The starting design was a minibinder of 64 residues, folded into three helices and set against a CoA pyrophosphatase from Actinomycetes. All structures and binding outcomes described here were computed, and none was measured.

Target sequence: MCPGGSVSELAGLRAALAAGEPRRLGQFGAAPEGARRAAVLILLSDEPDPTVLLTERSAGLRAHAGQISFPGGGLDDGEHPVQGALREATEEVGLDPRLVTPIGCLPPAWVPVSGYRVTPVVASWEEPVALTPSDPAEVAGVLRPGLRHLADPATRVTATLPGGYRGPAFTSGEWFIWGLTAHLLDAVLRVGGWERPWPRDRHVPVPQRFLRDRVSDRAPR

Starting binder sequence: MTREELQQVVFETLKKMLANFGKSDEELEKMTEAFMKFVDANGLDPEEAIEANKFDTAVYFSMR

Structure prediction before any mutation:
Amino acid sequence: MCPGGSVSELAGLRAALAAGEPRRLGQFGAAPEGARRAAVLILLSDEPDPTVLLTERSAGLRAHAGQISFPGGGLDDGEHPVQGALREATEEVGLDPRLVTPIGCLPPAWVPVSGYRVTPVVASWEEPVALTPSDPAEVAGVLRPGLRHLADPATRVTATLPGGYRGPAFTSGEWFIWGLTAHLLDAVLRVGGWERPWPRDRHVPVPQRFLRDRVSDRAPR
Amino acid sequence: MTREELQQVVFETLKKMLANFGKSDEELEKMTEAFMKFVDANGLDPEEAIEANKFDTAVYFSMR
Repeated sequence: MCPGGSVSELAGLRAALAAGEPRRLGQFGAAPEGARRAAVLILLSDEPDPTVLLTERSAGLRAHAGQISFPGGGLDDGEHPVQGALREATEEVGLDPRLVTPIGCLPPAWVPVSGYRVTPVVASWEEPVALTPSDPAEVAGVLRPGLRHLADPATRVTATLPGGYRGPAFTSGEWFIWGLTAHLLDAVLRVGGWERPWPRDRHVPVPQRFLRDRVSDRAPR
Repeated sequence: MTREELQQVVFETLKKMLANFGKSDEELEKMTEAFMKFVDANGLDPEEAIEANKFDTAVYFSMR
């Protein structure tokens, strides 16, 4: 069956998700029954150079760079992950869900320490629009980096933490993406066919601004 | 390695990794218990569990 138009850059990702790939996201395993549910939205533009929608969390009054993450949050009782991911994106950045076409999901990420089972919802939009934070006190900014920029070997580093954690990360001079967001981006690049060889032994400690307890910083005496 | 020994390793790893986050020992114990449920549910051997613990803790930080 021939398509009736131009070939989408997302075709490989659509095929992978339809085939159930990947079966697992790294060390994320099965959640116990009753785990709290969350969803995030991995929204990709259906363009020759696809972009991905990310937010920057507000750092509060201390004005430090916040976490870069997908829109998302906890699911209401009985809420489907697609519904929840879109609702959170609307609440955080004003996304009109009518512009979005769900493609599929990556395997759920069980985060036992937080108690959440996170479903990564993958979706596309053909005509992206500019978005801004709905509440700047909670979301400091909106980013739409290109997948090819994220895949550039110069962007990719291995983030480290005390205790021996190593994982994918993405950095430019302005932002540092690590943790869950980076693991999901890494999976998208790999199963979607955008991954390029990159030096996995270029280790960068997670910047200290992500590791400090802000209350402890405030209470010197 | 026994399950109790692994549980203590998980607790100590969390304590080390979260040293700057003001977590009480009670909070760390709850986090350890949650992680041990993951170990049990997935049948992880101790080496797998130790690596998964580091991974899970890093993901927790990134979610804040």

The binder's third helix made most of the contacts. Its F55 lay against target Q27, F28 and H183, its V59 and M63 shared target V111 and L180, and its D56 and S62 hydrogen-bonded to the target backbone. The second helix brought M31, F35 and F38 to the target stretch around P112. Binder M17, in the first helix, met target L161, and the following loop ran beside target residues 211 to 213.

The first variant combined F to V at position 38 with M to N at position 63, and there was reason to expect that binding was neither stronger nor weaker. In the second helix, F38 had covered target G29, W110 and P112, whereas valine reached only P112. In the third, N63 kept the backbone hydrogen bond to target R57 and the contact with L180, and traded V111 for P220. The two smaller side chains seemed tolerable together, but neither was carried forward.

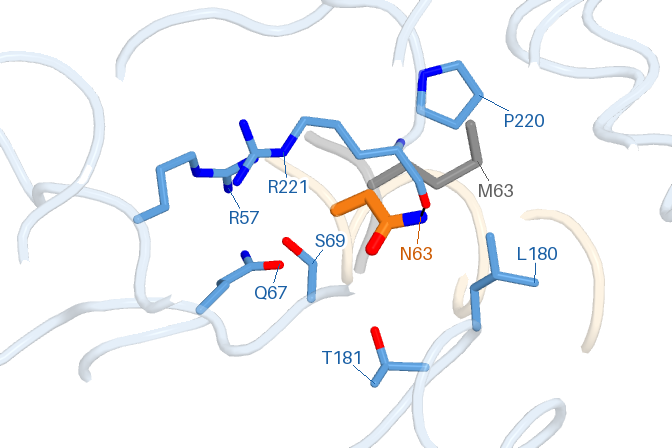
M to N at position 63 near target R57, Q67, L180 and P220, with the old side chain gray, the new one orange and target residues blue. Throughout, dashed lines are the polar contacts of just the one model drawn; the discussion ignores those that don't recur across predictions.

With F to S at position 55, the binder was predicted to rank far below the starting design. The phenyl ring had rested among target Q27, F28 and H183, and the serine variant could not be placed reliably. Presumably nothing else in this sequence made up for the loss of a broad nonpolar surface.

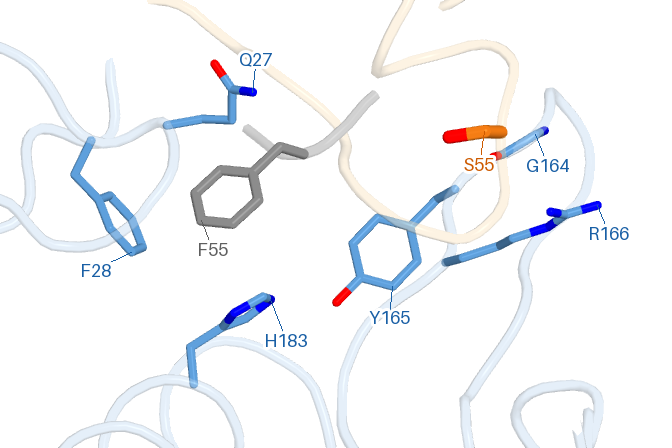
F to S at position 55, overlaid on the earlier design's pose, with target Q27, F28, Y165 and H183.

Predicted binding under M to Q at position 17 and M to F at position 63 was impaired. M17 had touched target L161, and M63 had fitted against target V111 and L180. One swap put a polar amide beside a leucine and the other replaced a flexible chain with a rigid ring. Either might have done the harm, and the variant's placement was too uncertain to settle it.

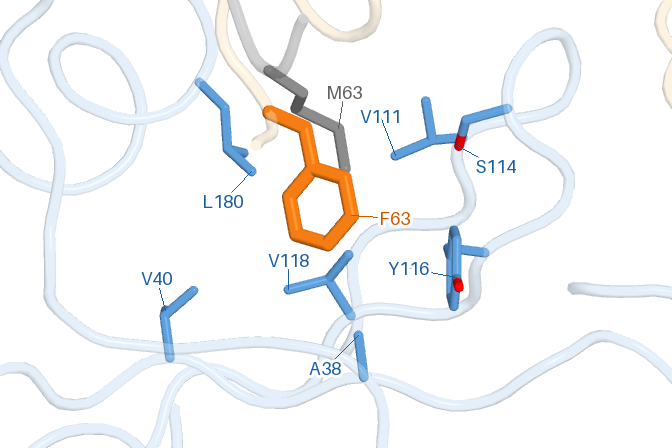
M to F at position 63, with target V111, Y116, V118 and L180.

According to the prediction, N to I at position 20 together with F to S at position 55 made the binder no better or worse at holding the target. S55 only grazed target Q27 and Y165. In the loop, I20 lay against target L211, where N20 had made a hydrogen bond between its backbone and that of target D213. Since S55 alone had fared so badly, the isoleucine apparently compensated, perhaps through its new hydrophobic contact. The starting design remained the best so far.

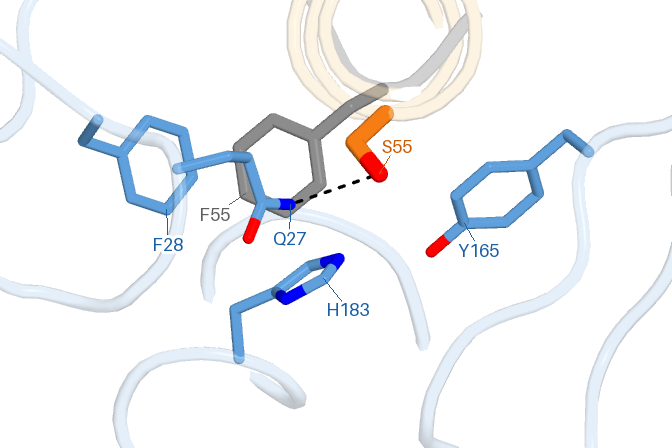
F to S at position 55, with target Q27, F28, Y165 and H183.

Introduced into the binder, K to I at position 16 and F to I at position 35 gave an improved computed affinity. K16, in the first helix, had scarcely reached target G163, while I16 settled on P162, whose nonpolar ring suits a branched hydrocarbon. In the second helix, position 35 shifted from target P112 to V113. Neither swap was tried alone, and both passed into the new best design so far.

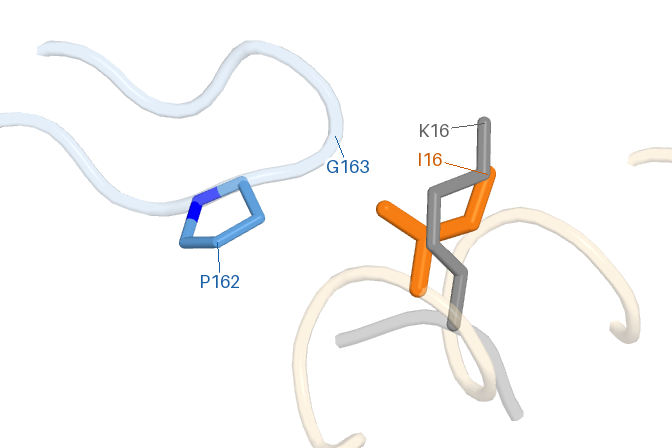
K to I at position 16, with target P162 and G163.

The next variant assessed carried F to Y at position 21, and its modelled binding was weaker than that of the best design so far. This loop phenylalanine had met target H64 and L211, and tyrosine met L211, R212 and D213. Its added hydroxyl found no evident hydrogen bond, so it may have shed water without recompense.

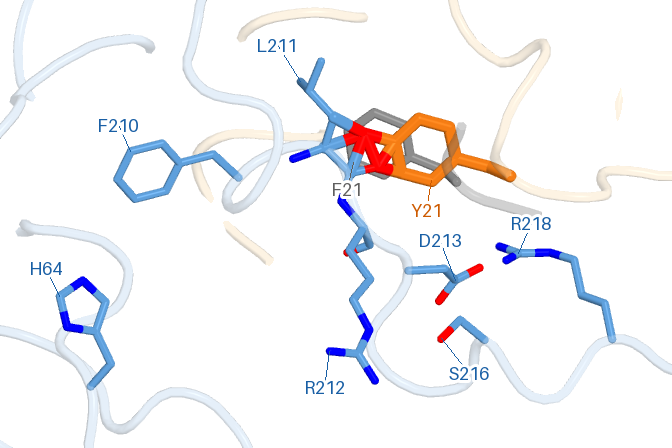
F to Y at position 21, with target H64, L211, R212 and D213.

There was reason to expect that E to Y at position 48 made binding far weaker. E48, in the third helix, had no lasting contact with the target, yet the tyrosine variant found no dependable placement. The contacts did not explain the loss.

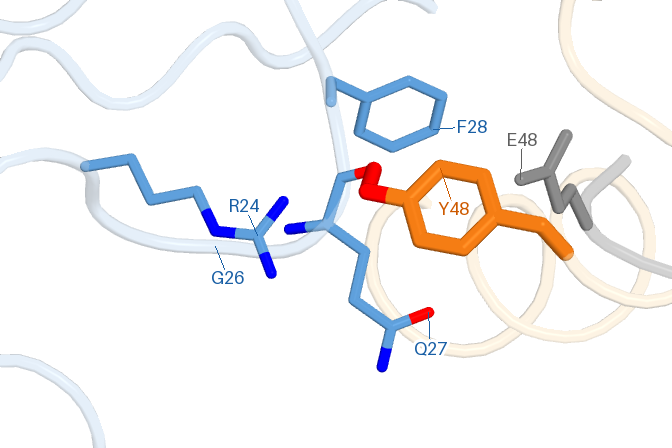
E to Y at position 48, with target R24, G26, Q27 and F28.

With E to Y at position 48 and T to P at position 57, the binder likely ranked far below the best design so far. Neither original residue had steadily touched the target, and the bound arrangement was again uncertain. Proline lacks the amide hydrogen that a helix needs and may have disturbed the third helix, although Y48 alone had sufficed for a large loss.

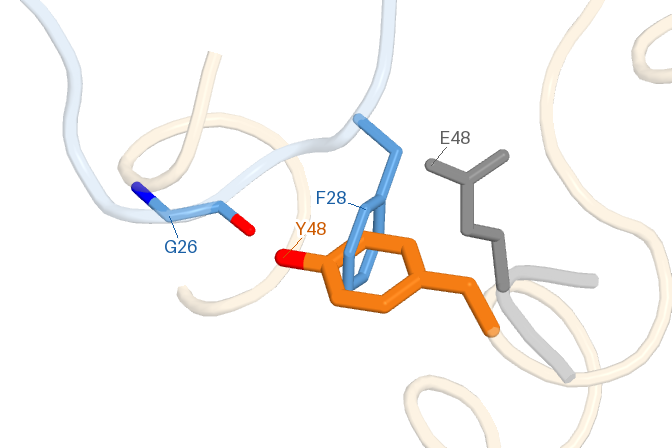
E to Y at position 48, overlaid on the earlier design's pose, with target G26 and F28.

Under three swaps, A to M at position 52, S to V at position 62 and R to N at position 64, modelled binding was impaired. M52 reached target F28 and P112, where alanine had made no steady contact. V62 stayed against target W178 and G179 but had no hydroxyl for the hydrogen bond to the L180 backbone, and the terminal N64 only brushed target H64, on which arginine had rested. These losses plausibly outweighed the added packing.

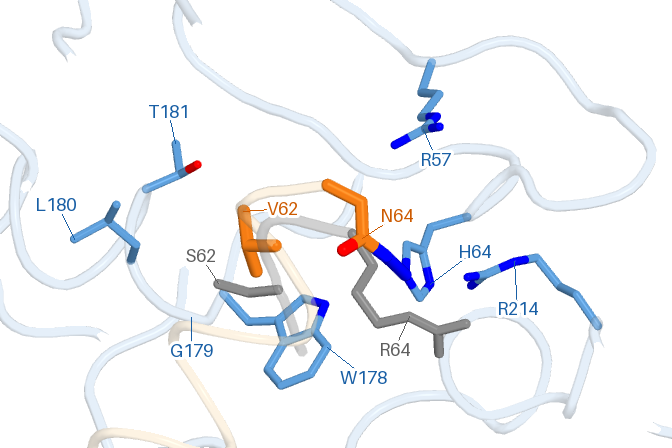
S to V at position 62 and R to N at position 64, with target H64, W178, G179 and L180.

According to the prediction, L to K at position 14 made the binder better at holding the target. The leucine, in the first helix, had made no steady contact, and lysine merely skimmed target V113, so the interface offered little explanation. A charged residue may simply have suited a partly exposed site. K14 joined the best design so far.

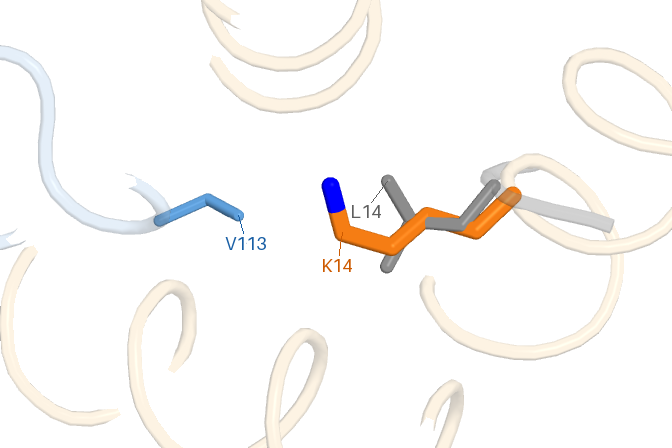
L to K at position 14, with target V113.

Introduced together, I to F at position 35, D to L at position 56 and R to F at position 64 compromised the predicted affinity. I35 had by now engaged both target P112 and V113, whereas F35 hardly touched P112. L56 lay on target F28 and P112 but forfeited the aspartate's hydrogen bond to the V113 backbone. F64 gave up target H64 and a salt bridge with D213 for contact with Y116 and a backbone hydrogen bond to R57. The loss could not be assigned to any one swap.

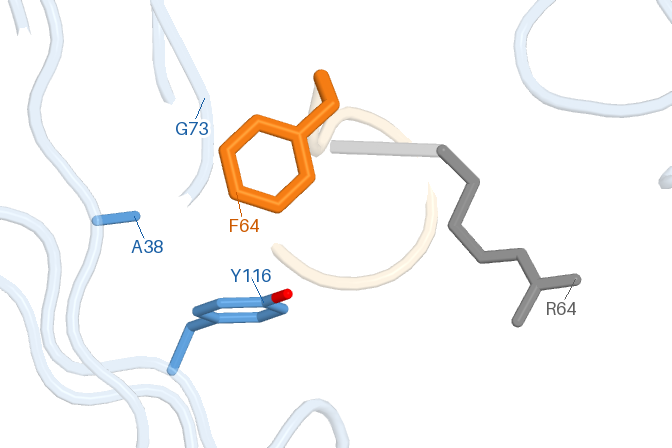
R to F at position 64, with the old binder overlaid on the new pose, near target A38, G73 and Y116.

For the variant with A to W at position 34 and Y to H at position 60, computed binding was weaker than that of the best design so far. In the second helix, W34 pressed on target P112, which alanine had only grazed, and H60 kept the tyrosine's target partners, V113 and S114. No lost contact accounted for the result, though the bulk of tryptophan or the smaller, more polar ring of histidine might have fitted less well.

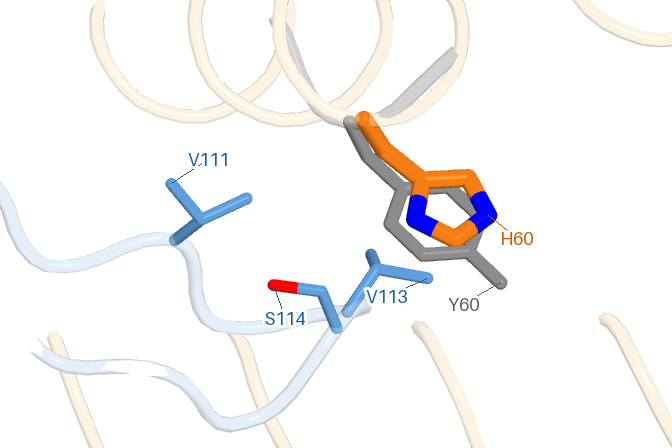
Y to H at position 60, with target V111, V113 and S114.

There was reason to expect that R to F at position 64, taken alone, made binding weaker. The salt bridge with target D213 and the packing on target H64 gave way to a backbone hydrogen bond to R57. Nearby, binder V59 lost target F28 and binder M63 lost target L180. In this background, the arginine seemed to help seat the end of the third helix.

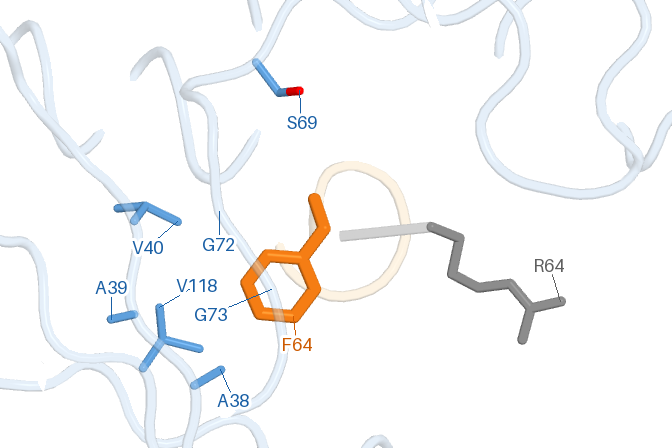
R to F at position 64, with the old binder overlaid on the new pose, near target A38, V40, S69 and V118.

Predicted binding under S to M at position 62 was impaired. Methionine touched target Q67, W178 and G179 but could not replace the serine's hydrogen bond to the L180 backbone, and binder F55, V59 and Y60 each lost a partner. Valine had forfeited the same bond, which suggested that this site favored a small hydroxyl over extra nonpolar surface.

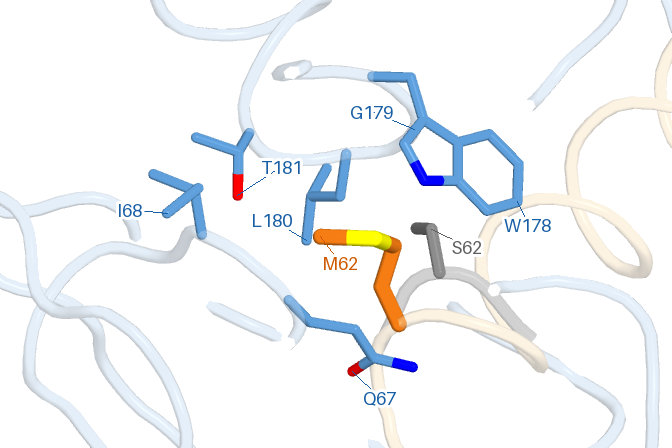
S to M at position 62, with target Q67, W178, G179 and L180.

According to the prediction, I to Q at position 16 left the binder no better or worse at holding the target. The contact moved from target P162 to its neighbor G163. A strictly hydrophobic residue therefore seemed unnecessary here, although I16 stayed in the best design so far.

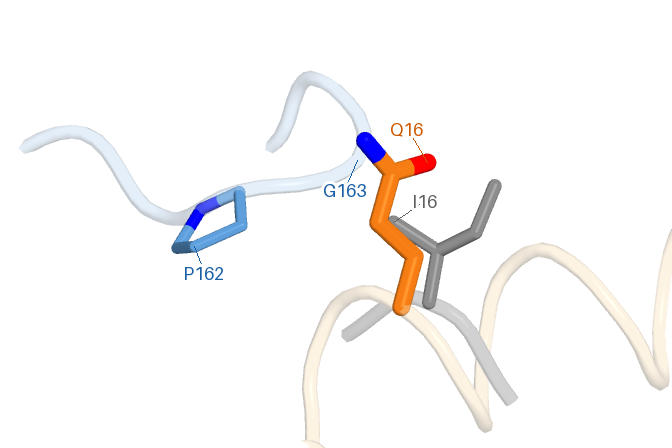
I to Q at position 16, with target P162 and G163.

Introduced into the binder, F to Q at position 21 conserved the computed affinity. The ring had lain against target L211 and D213, and glutamine instead hydrogen-bonded to the L211 backbone. Unlike the tyrosine hydroxyl, this polar group found a partner, which may have repaid the lost packing. The swap was not kept.

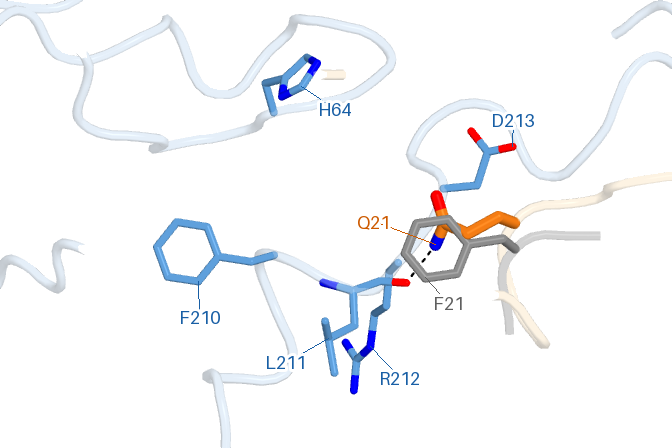
F to Q at position 21, with target L211, R212 and D213.

Another variant combined F to L at position 21, F to I at position 61 and R to F at position 64, and its predicted binding was stronger than that of the best design so far. L21 fitted along target L211, R212 and D213, and I61 packed against target W178, which F61 had only brushed. F64 lost the salt bridge but met target S114 and Y116 and made a backbone hydrogen bond to target H64. Because F64 alone had been unfavorable, the gain probably depended on one or both aliphatic swaps. All three were carried forward.

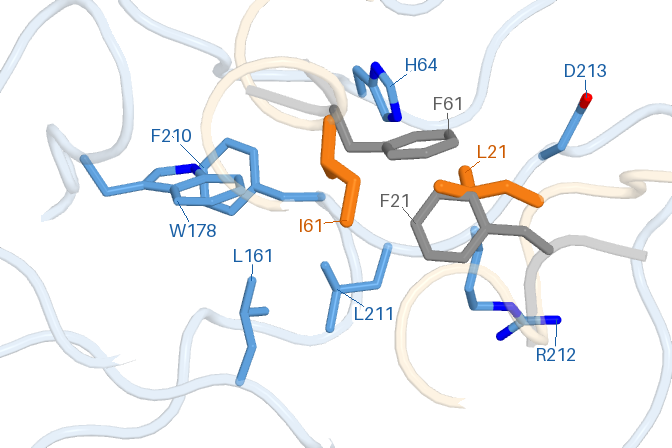
F to L at position 21 and F to I at position 61, with target L161, W178, L211, R212 and D213.

With D to L at position 56 and F to R at position 64, the binder was predicted to rank above the best design so far. The restored arginine lay against target H64, hydrogen-bonded to it and regained the salt bridge with D213. L56 exchanged the hydrogen bond to target V113 for nonpolar contact with F28 while keeping P112, and binder A52 gained a backbone hydrogen bond to target Q27. Binder I35 lost its contacts, and N20 its backbone bond. L56 had earlier appeared in a losing variant, so its own share remained uncertain. Both swaps were kept.

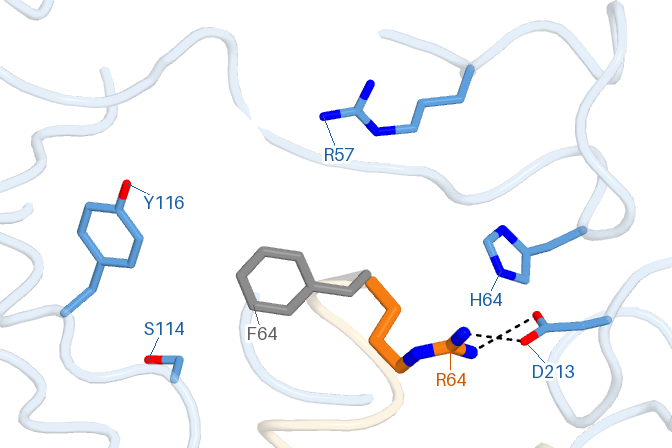
F to R at position 64, with target H64, S114, Y116 and D213.

This variant was the best overall. It had a confidently modelled interface and was predicted to bind far better than the start, from which it differed by K14, I16, L21, I35, L56 and I61.

Final binder sequence: MTREELQQVVFETKKIMLANLGKSDEELEKMTEAIMKFVDANGLDPEEAIEANKFLTAVYISMR

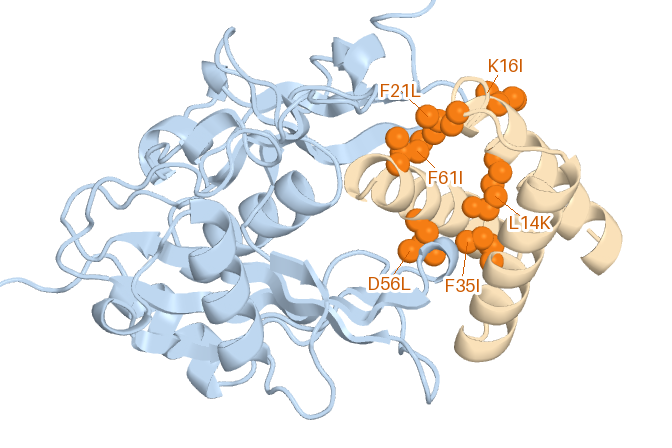
The final complex, with the target pale blue, the binder pale orange and side chains that differ from the start as orange spheres.

Taken together, the predictions favored a binder whose third helix carried the interface on a largely nonpolar face: F55, L56 and V59 around target F28, Y60 on target V113, I61 on target W178, and M63 against target V111 and L180. Two polar residues completed that face, a small serine at 62 for the target L180 backbone and an arginine at 64 for target H64 and D213. Outside this helix, the predictions favored lysine at 14 and accepted isoleucine or glutamine at 16. Leucine at 21 and isoleucine at 35 belonged to improved variants, though only alongside other swaps. The predictions argued against tyrosine at 21 or 48, larger nonpolar residues at 62, and the removal of F55 or R64 without a compensating change elsewhere.